# Antibody Fv substitutions against a Paracoccus type III secretion protein

Target, a type III secretion protein from Paracoccus (possibly one domain of it): MMTSAVPADQTDDLHLLMATAILCGQRGVEAHLLPVFDSWALAYPRDALAGIGRGLYLLGQGDAESAFQTIRHAAENSLTRADQARDVLESLAADLPQYAG

Starting Fv, numbered sequentially along each chain: VH: DVQLQESGPSLVKPSQTLSLTCSVTGDSITLGVSSWIRKFPGNRLEYMGYVLFIGLTGYNPSLKSRISITRDTSKNQYYLDLNSVTTEDTATYYCANNPNDYWGQGTLVTVSA VL: DIVLTQSPATLSVTPGNSVSLSCRASQSVLLFLHWYQQKSHESPRLLIKAASERVSGIPSRFSGSGSGTDFTLSINSVETEDFGMYFCQQIFKSQITFGGGTKLEIK

Backbone model:
Amino acid sequence: MMTSAVPADQTDDLHLLMATAILCGQRGVEAHLLPVFDSWALAYPRDALAGIGRGLYLLGQGDAESAFQTIRHAAENSLTRADQARDVLESLAADLPQYAG
Amino acid sequence: DVQLQESGPSLVKPSQTLSLTCSVTGDSITLGVSSWIRKFPGNRLEYMGYVLFIGLTGYNPSLKSRISITRDTSKNQYYLDLNSVTTEDTATYYCANNPNDYWGQGTLVTVSA
Amino acid sequence: DIVLTQSPATLSVTPGNSVSLSCRASQSVLLFLHWYQQKSHESPRLLIKAASERVSGIPSRFSGSGSGTDFTLSINSVETEDFGMYFCQQIFKSQITFGGGTKLEIK
Repeated sequence: MMTSAVPADQTDDLHLLMATAILCGQRGVEAHLLPVFDSWALAYPRDALAGIGRGLYLLGQGDAESAFQTIRHAAENSLTRADQARDVLESLAADLPQYAG
Repeated sequence: DVQLQESGPSLVKPSQTLSLTCSVTGDSITLGVSSWIRKFPGNRLEYMGYVLFIGLTGYNPSLKSRISITRDTSKNQYYLDLNSVTTEDTATYYCANNPNDYWGQGTLVTVSA
Repeated sequence: DIVLTQSPATLSVTPGNSVSLSCRASQSVLLFLHWYQQKSHESPRLLIKAASERVSGIPSRFSGSGSGTDFTLSINSVETEDFGMYFCQQIFKSQITFGGGTKLEIK
């Protein structure tokens, strides 16, 4: 969990920022978001958010094979947000069944 | 509990390659970030590089031409190779894991003719 | 490179008093700032991650605050086991750097 200010708990503003980063990765706009995903993975390696974001970015870049591999790994190995990674993976598998595993 | 232990030579000659091993017990290196950090005389810390759980590496730009971090997941070990060392590479070398919550005890490596 | 400047370089304090240690980044690192303690002859120990998240097992007298470029580690009612070196570390954009450290010593 990430915060942009020093609150007692995680703020809605921070979650919105991360959701926006994932959506921008999905659309392939603002390649600058990869450094944020990388920083998140370094801070929270057992949280699936960075894997989801990087995977969606890779999909937007046209690398569906790497996208599925990255999101699947996050779903299988994360302690937090693994259910969200599985949900994203299921949604992508419905659209791209040739990469469903 | 997770434990990390550095091993390798304590004395290396200039121009040689410094090679260190980090042995990890109590958790898999595939579930975190495996990194190398060094502490110079005078208490300055330098982050050297990492390998992520999916095998991606990142290196300190000042070391990028000389450093390699690799791993052997079957042995639960990861490695540092630092090429072409000079006396300025004399430091205590630490291995650390996820997100630097677990550190080895450190190993002093002296580079001297 | 993102430079982290810690101040003061040395801070002398009587046990029981409270202190604040500063870390300033040369450019925004958002919240990607960690704090470590290193006592003599020991490995570094992570205290605070992501600016304000206290790591499990760290006493509640330690707290972190700030974001962007200005960060503070606060120690409420310093105890004798708290003396040693304190380092900030940023991990933004995989350009990982440490600050120069603040030495906390007995007055």

All structures and effects on binding here are computed predictions, not measurements.

## Heavy Pro99→Arg

Heavy Pro99→Arg, in CDR-H3, is predicted to impair binding. Neither the starting design nor this variant docks reliably, so contacts cannot explain the difference. The starting design remains the parent.

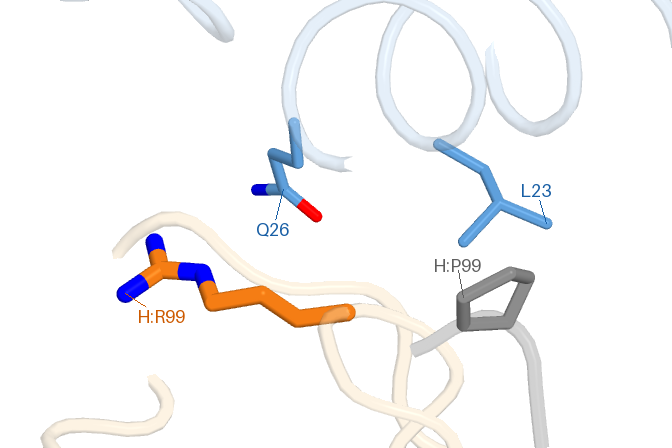
Heavy Pro99→Arg near target Leu23 and Gln26, with the parent laid onto the variant's pose, the old side chain gray, the new one orange and target residues blue. These views use one predicted model apiece and draw its polar contacts as dashes; the discussion ignores those that don't recur across predictions.

## Light Ile91→Pro

Bearing light Ile91→Pro in CDR-L3, the binder is expected to bind less strongly. Proline restricts the backbone and may distort the loop, but placement on the target is uncertain both before and after. Ile91 stays.

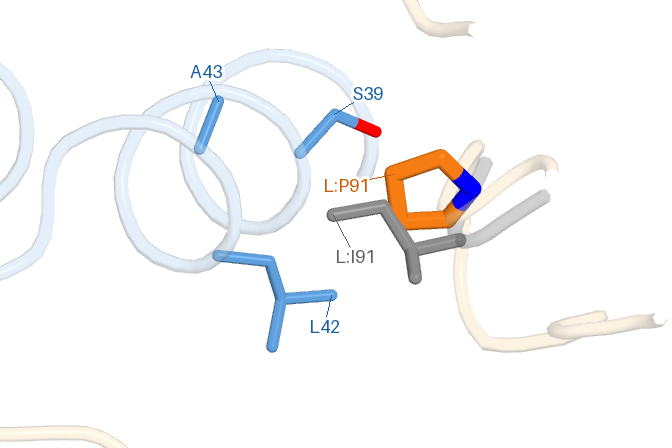
Light Ile91→Pro with target Ser39, Leu42 and Ala43.

## Heavy Phe53→Trp and Asn98→Gly

With heavy Phe53→Trp and Asn98→Gly, the modelled association improves, and a credible pose emerges. Trp53 in CDR-H2 lies against target Ala41, Ala50, Gly51 and His73, while Gly98 in CDR-H3 grazes target Pro45. The larger indole may fill space over the small target residues, and glycine may relieve crowding, but their contributions cannot be separated. Both carry forward.

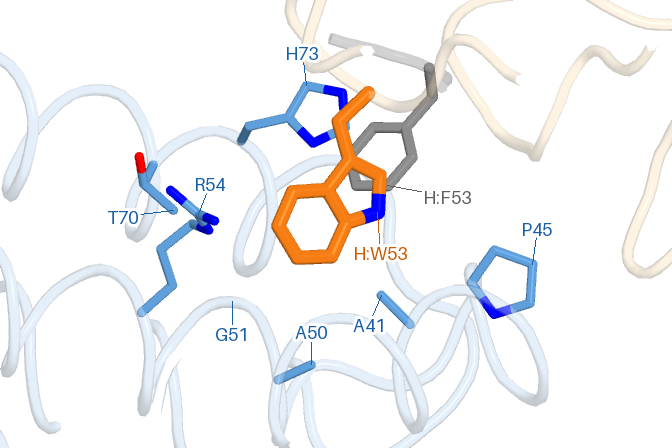
Heavy Phe53→Trp among target residues including Ala41, Ala50, Gly51 and His73.

## Light Lys49→Trp

In this binder, light Lys49→Trp sharply reduces predicted binding. The framework lysine rests against target Tyr44, whereas the variant has no dependable pose. A bulky, rigid ring may not fit where the slender lysine does. The parent is kept.

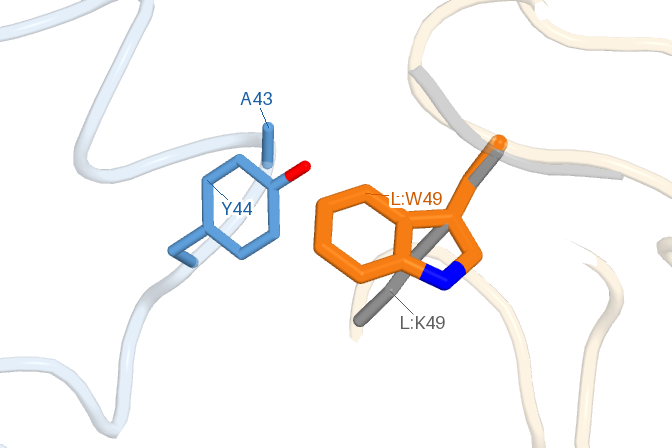
Light Lys49→Trp laid onto the parent's pose, beside target Ala43 and Tyr44.

## Light Leu30→Asp and Ile96→Val

Together, light Leu30→Asp and Ile96→Val are predicted to impair binding severely. In the parent, Leu30 in CDR-L1 makes no consistent contact, and Ile96 in CDR-L3 meets target Leu42. The variant cannot be placed reliably. Either the shortened hydrophobic contact or the new charge could be responsible, and both substitutions are dropped.

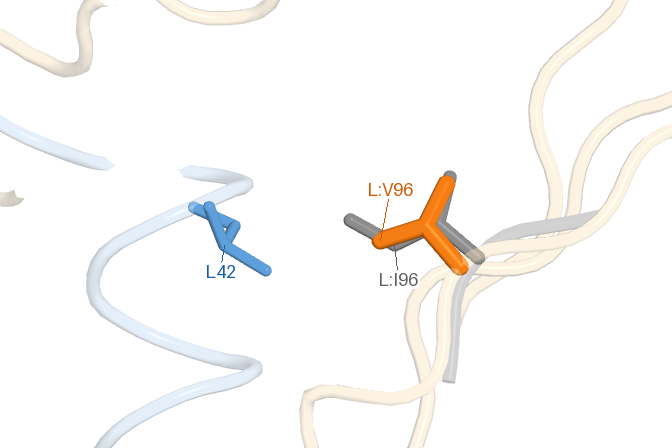
Light Ile96→Val beside target Leu42.

## Light Ser94→Asn

Bearing light Ser94→Asn, the binder is expected to hold the target less strongly. Neither side chain at this CDR-L3 position touches the target consistently, so the contacts leave the loss unexplained. Ser94 stays.

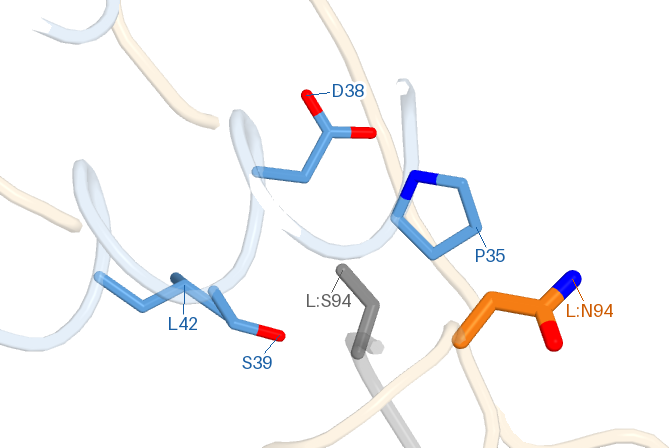
Light Ser94→Asn with target Pro35, Asp38, Ser39 and Leu42.

## Heavy Tyr50→Leu

With heavy Tyr50→Leu, the modelled association deteriorates greatly. The CDR-H2 tyrosine sits against target Leu42, and docking becomes uncertain without it. Since leucine is also hydrophobic, the ring's shape or reach probably matters. The parent stands.

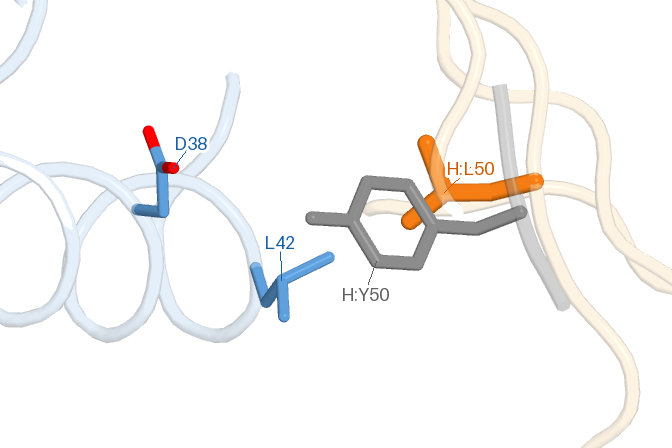
Heavy Tyr50→Leu laid onto the parent's pose, near target Asp38 and Leu42.

## Heavy Gly98→Ser and light His34→Asp

In this binder, heavy Gly98→Ser with light His34→Asp greatly reduces computed binding. Gly98 only brushes target Pro45, as His34 in CDR-L1 does target Ala43, yet the variant loses its defined pose. Crowding by serine or partial burial of the aspartate's charge could account for this. Neither is retained.

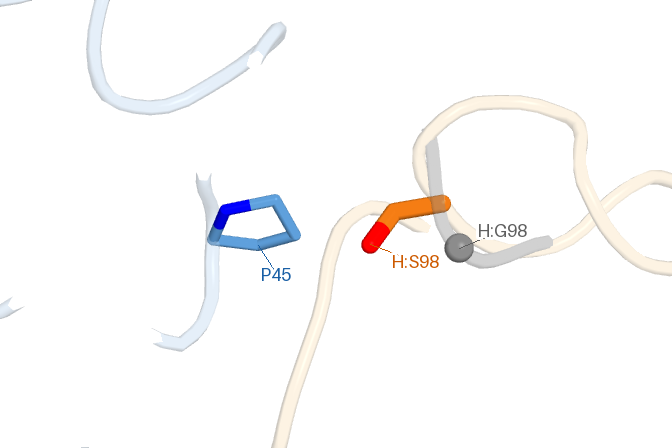
Heavy Gly98→Ser beside target Pro45.

## Light Lys49→Arg and Phe92→Lys

Pairing light Lys49→Arg with Phe92→Lys is predicted to weaken binding drastically. In the parent, Lys49 leans on target Tyr44 and Phe92 in CDR-L3 just reaches target Ser39; the variant has no convincing placement. Arginine, like tryptophan, may be too bulky at position 49, but exchanging an aromatic ring for a charge at 92 could equally be the cause. The parent is unchanged.

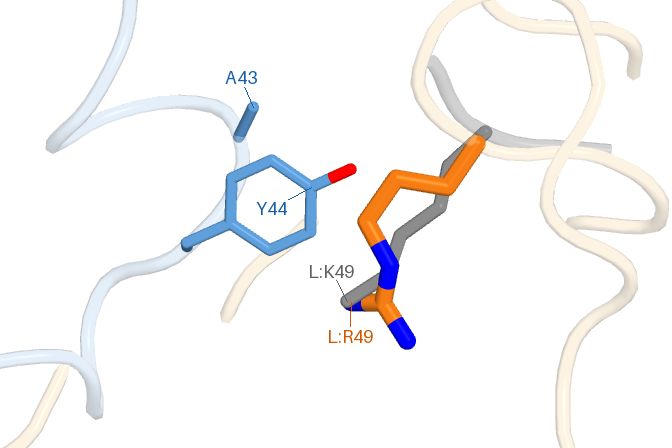
Light Lys49→Arg beside target Ala43 and Tyr44.

## Light Ala50→Thr

Bearing light Ala50→Thr in CDR-L2, the binder is expected to bind more strongly. Alanine already contacts target Tyr44, and threonine preserves that packing while adding a hydrogen bond to it. A methyl and a hydroxyl plausibly suit tyrosine, which is itself part nonpolar and part polar. This variant becomes the parent.

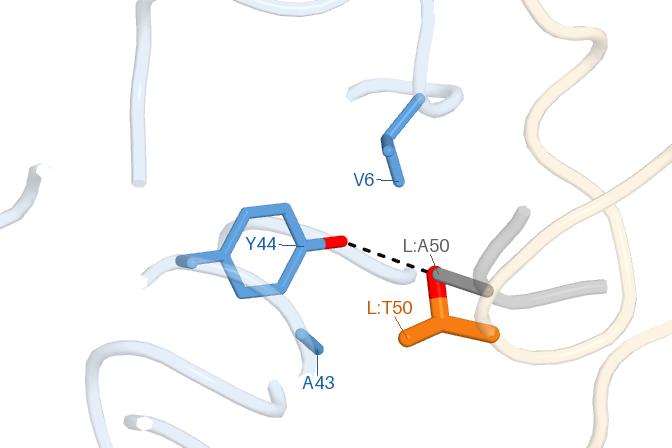
Light Ala50→Thr with target Val6, Ala43 and Tyr44.

## Heavy Leu56→Ile

With heavy Leu56→Ile in CDR-H2, the modelled association seems to hold. Both isomers lie against target Arg54, suggesting that branching matters little here. Nearby heavy Ile54 picks up target Thr70 without a clear benefit, and the parent keeps Leu56.

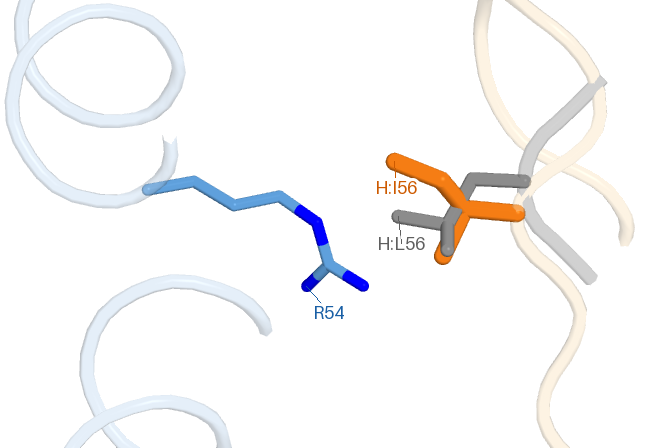
Heavy Leu56→Ile beside target Arg54.

## Heavy Ile54→Leu

In this binder, heavy Ile54→Leu boosts predicted binding. The CDR-H2 leucine retains target Gln69 and His73 and adds Thr70, perhaps because branching farther from the backbone fits this helix better.

Elsewhere, heavy Leu52 gains target Ala41 and light Ser52 gains target Gln10, while heavy Thr30 loses its backbone hydrogen bond to target His73 and heavy Trp53 leaves target Ala50. The benefit may therefore reflect a wider adjustment. Leu54 carries forward.

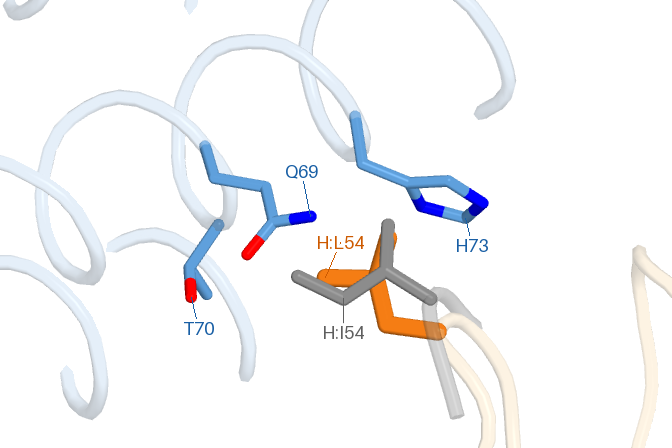
Heavy Ile54→Leu with target Gln69, Thr70 and His73.

## Light Phe32→Glu

Light Phe32→Glu is predicted to impair binding severely. The CDR-L1 phenylalanine nestles against target Leu17, Ser39 and Trp40, and no reliable pose survives its replacement. This largely nonpolar patch probably offers a carboxylate little in return for shedding water. Phe32 stays.

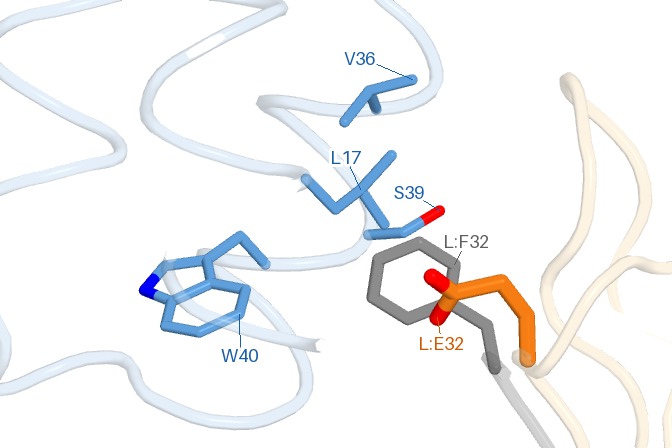
Light Phe32→Glu laid onto the parent's pose, with target Leu17, Val36, Ser39 and Trp40.

## Heavy Pro99→Asn

Bearing heavy Pro99→Asn, the binder is expected to bind about as strongly as before. Proline contacts target Ala43 and Pro45; asparagine keeps Pro45 and hydrogen-bonds to the Ala43 backbone, while light Phe32 gains target Val36. The new interactions may merely offset the lost packing. Pro99 is retained.

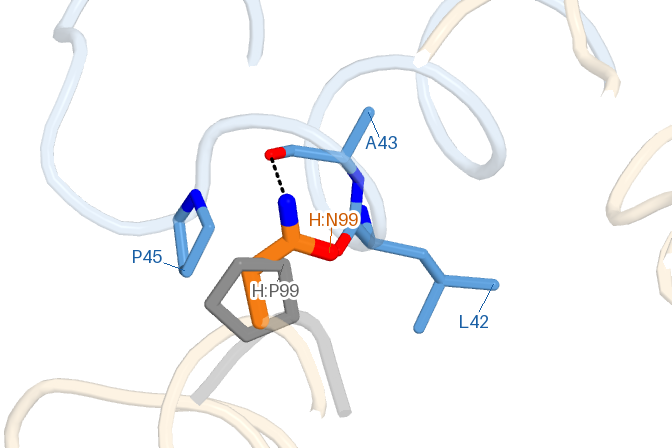
Heavy Pro99→Asn with target Leu42, Ala43 and Pro45.

## Light Leu30→Met

With light Leu30→Met, the modelled association stays about level. In this parent, leucine rests on target Leu17, whereas methionine only skims target Val36. Light Phe32 also gains Val36, but light Leu31 and Ser52 lose their packing against target Leu14 and Gln10, respectively. These contacts appear exchangeable at little cost. The substitution is not adopted.

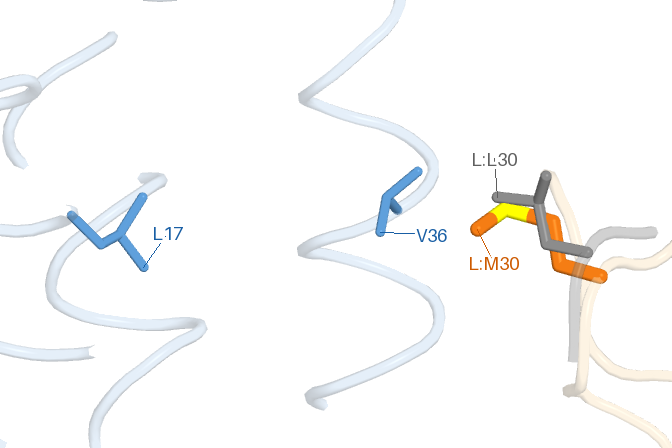
Light Leu30→Met with target Leu17 and Val36.

## Heavy Phe53→Trp, Ile54→Leu and Asn98→Gly with light Ala50→Thr

The best design overall combines these four substitutions: VH: DVQLQESGPSLVKPSQTLSLTCSVTGDSITLGVSSWIRKFPGNRLEYMGYVLWLGLTGYNPSLKSRISITRDTSKNQYYLDLNSVTTEDTATYYCANGPNDYWGQGTLVTVSA VL: DIVLTQSPATLSVTPGNSVSLSCRASQSVLLFLHWYQQKSHESPRLLIKTASERVSGIPSRFSGSGSGTDFTLSINSVETEDFGMYFCQQIFKSQITFGGGTKLEIK

It is predicted to bind far better than the starting Fv, with moderate confidence in the interface.

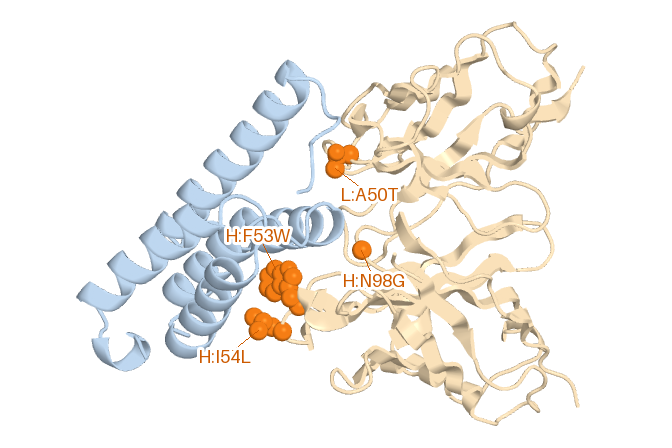
The final complex, with the target pale blue, the binder pale orange and the substituted side chains as orange spheres.

The predictions favor aromatic and aliphatic side chains around target residues 39–45. Heavy Tyr50 covers target Leu42, and light Phe32 covers target Leu17, Ser39 and Trp40; both appear to need their rings. Heavy Trp53, favored in combination with heavy Gly98, spans target Ala41 and His73 and hydrogen-bonds to the Pro45 backbone. Beside it, heavy position 54 prefers leucine to isoleucine.

Polar contacts cluster near target Tyr44, which hydrogen-bonds to the small light Thr50 and to light Glu53, while light Lys49 bonds to the target Ala43 backbone. Light Ile91 and Phe92 use their own backbones to hold target Ser39.

Isoleucine at heavy 56, asparagine at heavy 99 and methionine at light 30 are tolerated without gain. The predictions argue against negative charge at light 32, tryptophan at light 49, leucine at heavy 50 and asparagine at light 94, and, in the starting design, proline at light 91. Every variant that charges a neutral position fares worse, although several carry a second substitution, so close packing and neutral hydrogen bonds look the more promising route.